The binder covered a largely β-strand surface of a single-stranded DNA-binding protein from Streptomyces, where charged and polar side chains lay among a few hydrophobic ones. All structures and binding outcomes here were predicted computationally, not measured.

Target: MNETMVTVVGNVATTPVYRELPSGPVARFRLAVTARYFDAVKNTWNDGHTNFFTVWARRALGSNVQGSLAVGEPVIVQGRLKVRDEERGGQHWTSADIDAQTIGHDLSRGTAAFRRVGRADVPLTDPLPLREPEPQPEPQPVS

Starting binder: QSEEDKEMMKTPEYKEVAKLVEKDGEKIVKLFAKQGLDYTLKDLKMWMKNANLFRILARFLKEQ

In the starting model, the binder's loop from Gly36 to Tyr39 lay near the target's Arg28, Arg30 and Phe52. Its third helix met the target's Ala13, Thr14, Thr15 and Val71, and its fourth reached Asn11, Asp47 and Thr50. This design was the first lead, and every mutation below was in the binder.

## Mutant 1

Once asparagine in place of Lys34, aspartate in place of Gly36 and leucine in place of Ile56 were introduced, predicted binding stayed about the same. Asp36 traded a backbone hydrogen bond to the target's Arg30 for a salt bridge to Arg88, though near the like-charged Glu86. Leu56 added the target's Phe52 to its packing, while the binder's Asp38 lost Arg30. Gains and losses may have cancelled.

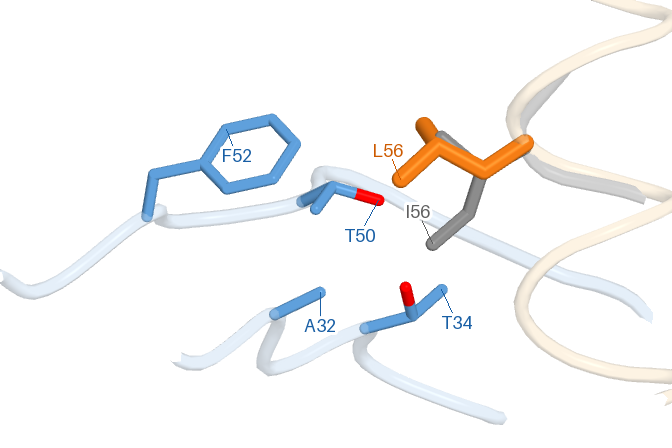
Leucine replacing Ile56 near target Thr50 and Phe52, with the old side chain gray, the new orange and target residues blue. Dashes in these pictures mark polar contacts in a single prediction; only those that persist from model to model count as bonds in the text.

## Mutant 2

With arginine in place of Leu37 and valine in place of Trp47, the binder plausibly bound far worse. No reliable pose emerged. Both original residues had packed on the target's Phe52, and Trp47 had hydrogen-bonded to its Ala13 backbone, which a valine side chain cannot do.

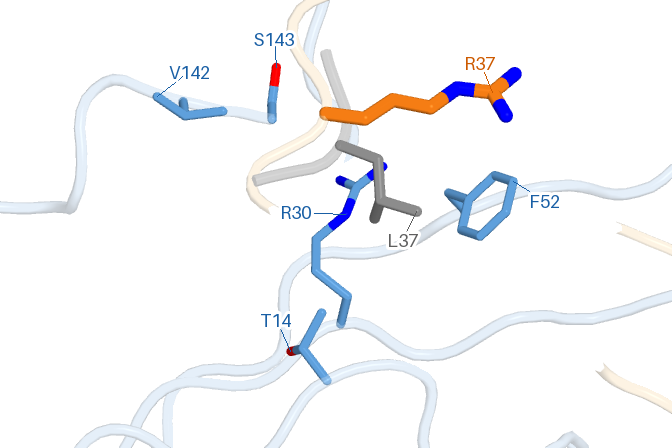
Arginine replacing Leu37, with target Thr14, Arg30 and Phe52.

## Mutant 3

Following substitution of alanine for Lys34, histidine for Gln35 and glutamate for Asp43, the binder was predicted to bind more weakly. Positions 34 and 35 still only grazed the target's Trp93. Glu43 kept the target's Thr14 but lost Val71 and both hydrogen bonds to Thr15, perhaps because it was too long.

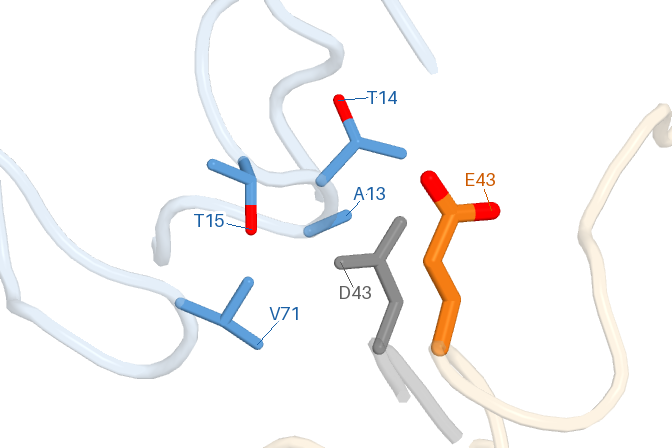
Glutamate replacing Asp43, with target Thr14, Thr15 and Val71.

## Mutant 4

Putting aspartate in place of Lys34 and asparagine in place of Arg55 hurt predicted binding. Asp34 stayed peripheral. Arg55 had formed a salt bridge with the target's Asp47, which the shorter, neutral asparagine scarcely reached. That loss may have outweighed any relief of repulsion from the target's Arg36.

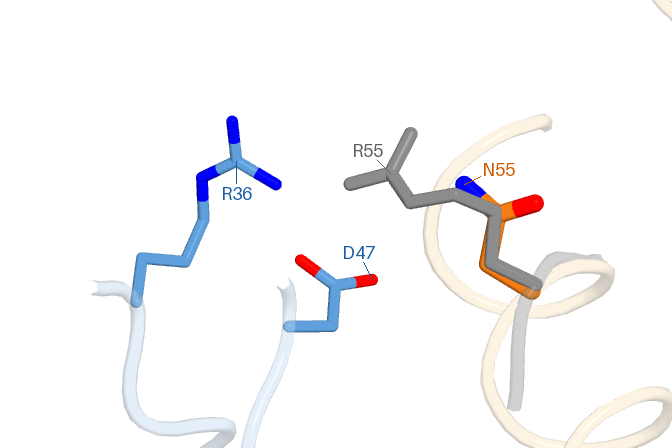
Asparagine replacing Arg55, with target Arg36 and Asp47.

## Mutant 5

Carrying asparagine in place of Asp38 and phenylalanine in place of Trp47, the binder fell far below the current lead in predicted binding. Asn38 gave up the salt bridges to the target's Arg28 and Arg30, and Phe47, lacking the indole NH, only brushed Ala13. The binder shifted, and its Asp43 lost the target's Thr14 and Thr15.

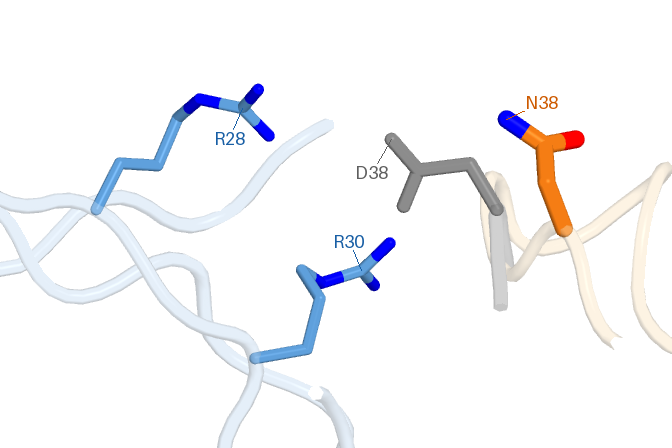
Asparagine replacing Asp38, with target Arg28 and Arg30.

## Mutant 6

Once asparagine replaced Gly36 and serine replaced Asp43, the modelled interaction weakened. Asn36 lost the backbone hydrogen bond to the target's Arg30, and Ser43 made neither bond to Thr15. Either loss could have been responsible.

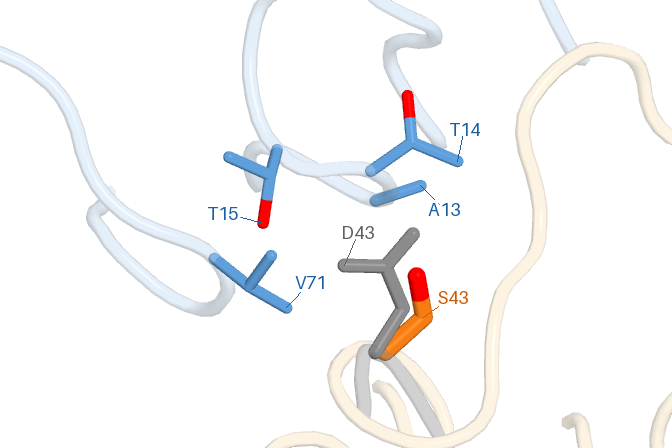
Serine replacing Asp43, with target Ala13, Thr14 and Thr15.

## Mutant 7

With tryptophan in place of both Asp38 and Met46, and leucine in place of Asp43, the binder was expected to bind far worse. It could not be placed with confidence. Two carboxylates that had paired with the target's arginines and Thr15 were gone, and the added bulk may also have interfered.

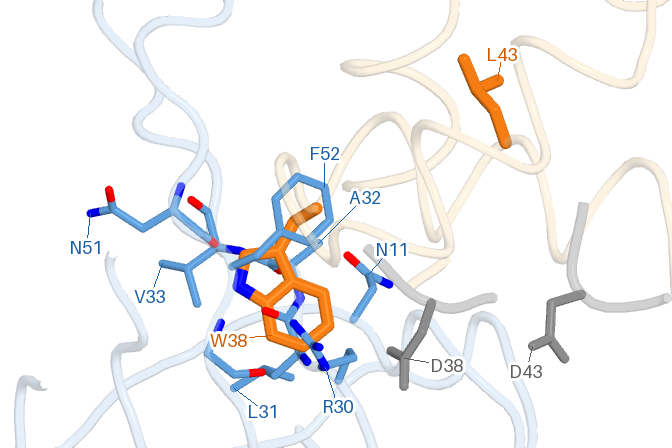
Leu43 and Trp38 laid onto the earlier design's pose, with target Arg30, Ala32 and Phe52.

## Mutant 8

With glutamate in place of Asp38 and phenylalanine in place of Leu53, predicted binding was about as strong as before. The pose shifted: Glu38 held no lasting contact, Phe53 packed on the target's Val71 instead of Asn11, and Asp43 left Thr15. New hydrogen bonds from the binder's Gln35 and Tyr39 to the target's Arg30 and Ala13 may have compensated.

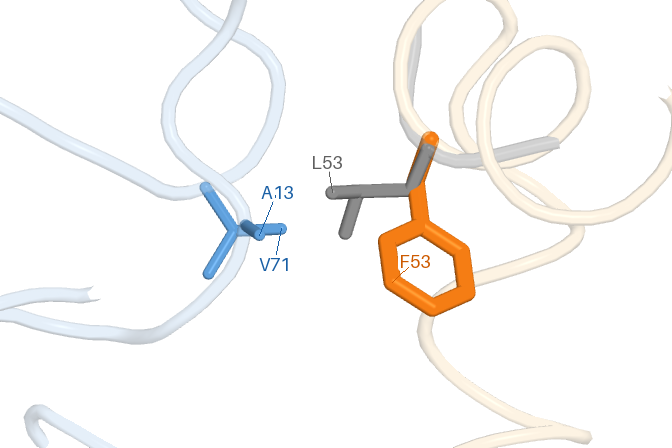
Phenylalanine replacing Leu53 near target Ala13 and Val71, with the old binder laid onto the new pose.

## Mutant 9

Putting phenylalanine in place of Met46 and glutamine in place of Asn52 hurt predicted binding severely. Met46 had rested on the target's Val71, and Asn52 had hydrogen-bonded to Asn11. Both replacements were larger, but without a trustworthy pose the cause remained unclear.

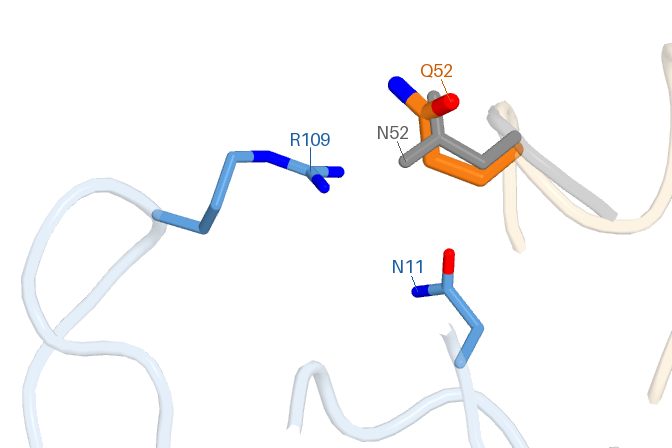
Glutamine replacing Asn52, with target Asn11 and Arg109.

## Mutant 10

Carrying leucine in place of both Asn50 and Arg59, the binder was greatly impaired in predicted binding. Hydrogen bonds to the target's Gly72 and Gly48 backbones gave way to packing on Val71 and Asp47. The binder's Asp43 also lost the target's Thr14 and Thr15 backbone, suggesting a disturbance beyond the mutated sites.

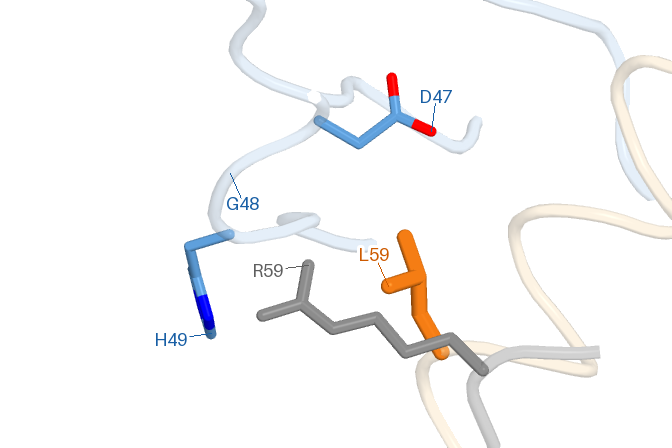
Leucine replacing Arg59, with target Asp47, Gly48 and His49.

## Mutant 11

Once isoleucine in place of Leu37, alanine in place of Met46 and lysine in place of Arg59 were introduced, the predicted interaction strengthened. Ile37 kept the target's Phe52 but released Arg30, Ala46 still packed on Val71, and Lys59 lost the hydrogen bond to Gly48. The contacts did not explain the gain. This became the current lead, with all three mutations carried forward.

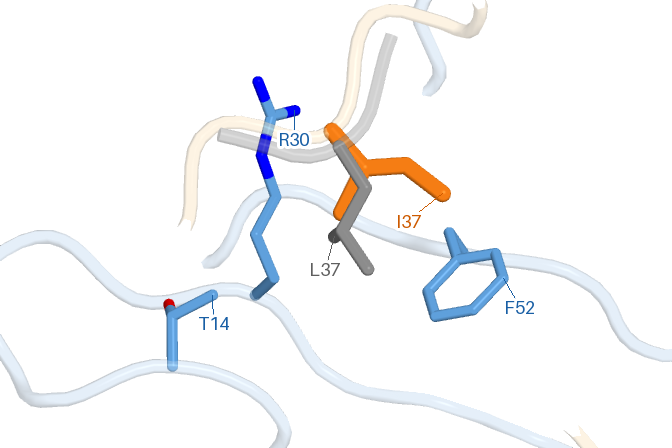
Isoleucine replacing Leu37, with target Thr14, Arg30 and Phe52.

## Mutant 12

With phenylalanine in place of Lys34, valine in place of Asn50 and isoleucine in place of Leu53, the binder plausibly bound far worse. Phe34 packed on the target's Gln91, and Val50 and Ile53 on Gly72. However, hydrogen bonds to the target's Gly72 and Asn11 disappeared, as did salt bridges to Arg30 and Arg109. Added packing apparently could not offset these losses.

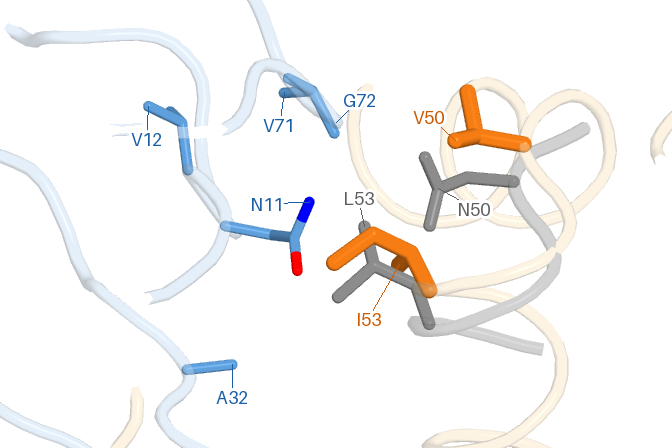
Ile53 and Val50 replacing leucine and asparagine, with target Asn11, Val71 and Gly72.

## Mutant 13

Following substitution of methionine for Tyr39 and serine for Asn50, the binder was predicted to bind more strongly. Met39 only skimmed the target's Thr14, and Ser50 gave up the hydrogen bond to Gly72, so direct contacts offered no explanation. Both mutations were kept in what became the current lead.

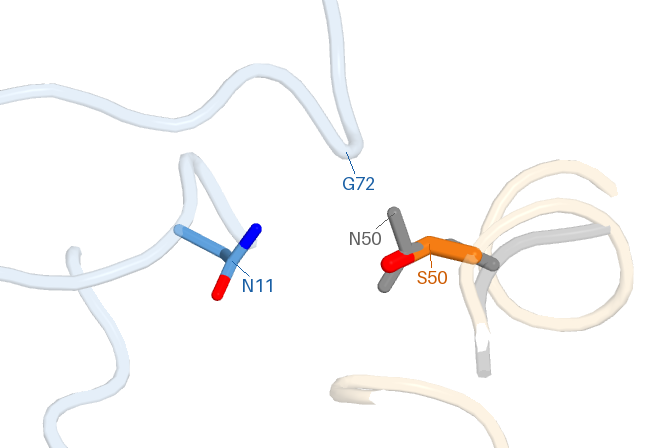
Serine replacing Asn50, with target Asn11 and Gly72.

## Mutant 14

Putting alanine in place of Gly36, asparagine in place of Ala46 and tyrosine in place of Trp47 hurt predicted binding. Positions 36 and 46 kept their contacts. Tyr47 still hydrogen-bonded to the target's Ala13 but packed on Val71 instead of Phe52, and the binder's Asp38 lost both salt bridges. A hydrogen bond donor alone may not substitute for the broad indole.

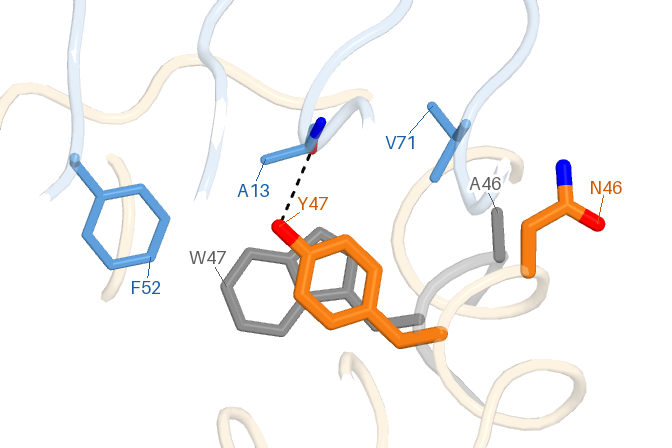
Tyr47 and Asn46 replacing tryptophan and alanine, with target Ala13, Phe52 and Val71.

## Mutant 15

Carrying glutamine in place of Asp43 and isoleucine in place of Ser50, the binder fell far below the current lead in predicted binding. Ile50 packed on the target's Gly72. Gln43 kept one hydrogen bond to the target's Thr15 but lost the backbone one and the Thr14 packing, again suggesting that a longer side chain fitted poorly. Both salt bridges of the binder's Asp38 also broke.

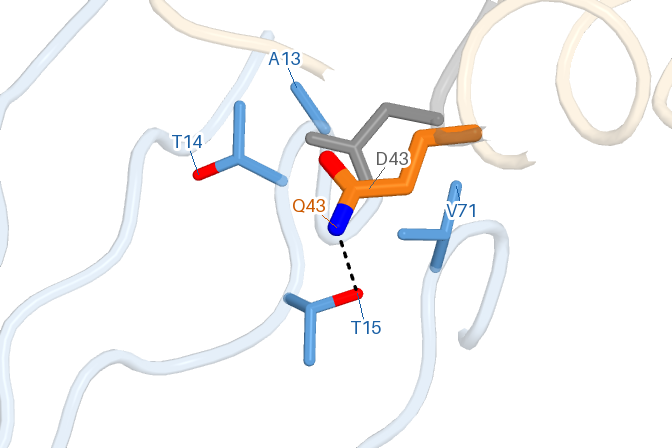
Glutamine replacing Asp43, with target Thr14, Thr15 and Val71.

## Mutant 16

Once isoleucine replaced Asn52 and tryptophan replaced Phe60, the modelled interaction persisted essentially unaltered. Ile52 exchanged a hydrogen bond to the target's Asn11 for packing on Asn11 and Thr34, apparently an even trade. Position 60 had no lasting contact either way, and neither mutation was kept.

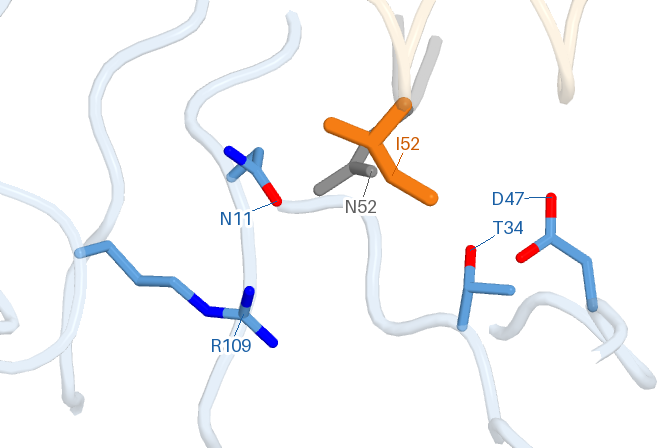
Isoleucine replacing Asn52, with target Asn11 and Thr34.

## Mutant 17

With arginine in place of Met39, alanine in place of Ser50 and serine in place of Leu53, the binder was expected to bind far worse. No dependable pose was found. Serine would be unlikely to reproduce leucine's packing on the target's Asn11, and Arg39 added positive charge to a loop facing target arginines; either might have contributed.

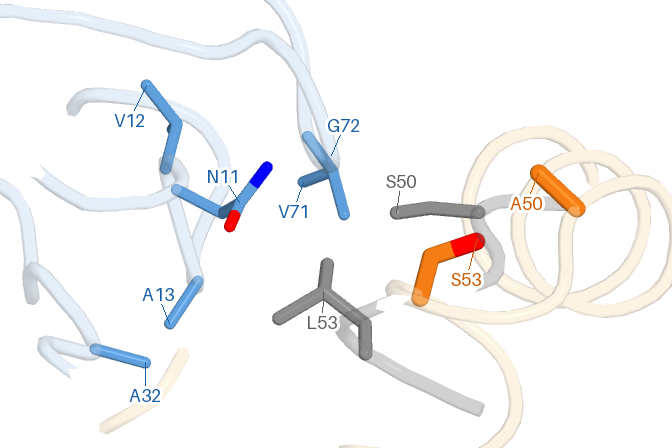
Ser53 and Ala50 replacing leucine and serine, with target Asn11, Val71 and Gly72.

## Mutant 18

With phenylalanine in place of Ser50, alanine in place of Asn52 and tyrosine in place of Ile56, predicted binding was about as strong as before. Ala52 lost the hydrogen bond to the target's Asn11, while Phe50 packed on Gly72 and Tyr56 on Thr50 and Phe52, perhaps balancing it. The current lead stood.

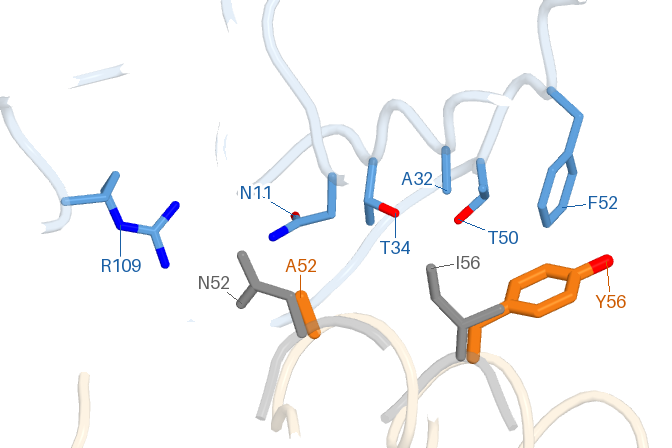
Tyr56 and Ala52 replacing isoleucine and asparagine, with target Asn11, Thr50 and Phe52.

## The resulting design

Mutant 13 was the best overall, predicted to bind far better than the start and with a confidently modelled interface. It carried Ile37, Met39, Ala46, Ser50 and Lys59, whose individual contributions were never isolated.

Final binder: QSEEDKEMMKTPEYKEVAKLVEKDGEKIVKLFAKQGIDMTLKDLKAWMKSANLFRILAKFLKEQ

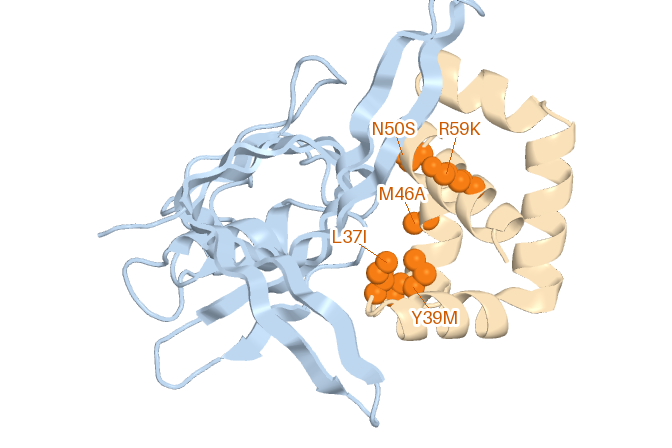
The final complex, with the target pale blue, the binder pale orange and side chains differing from the start as orange spheres.

## What this target wants

The predictions favored short carboxylates at binder positions 38, facing the target's Arg28 and Arg30, and 43, hydrogen-bonding to Thr15. They favored tryptophan at 47, bonding to the target's Ala13 backbone and packing on Phe52. Every mutant altering Asp43 or Trp47 fared worse, though always alongside other mutations.

Around this core, the favored binder had Gly36 bonding through its backbone to the target's Arg30, Arg55 pairing with Asp47, and aliphatic residues at 37, 46, 53 and 56 against Phe52, Val71, Asn11 and Thr50 respectively. Position 52 hydrogen-bonded to the target's Asn11, but could also be nonpolar.

The predictions argued against aromatics at binder position 46 and against leucine, valine or isoleucine at 50, where serine was retained and phenylalanine tolerated. Extra contacts were no reliable guide: both predicted gains came while the central polar contacts held and those around them became lighter.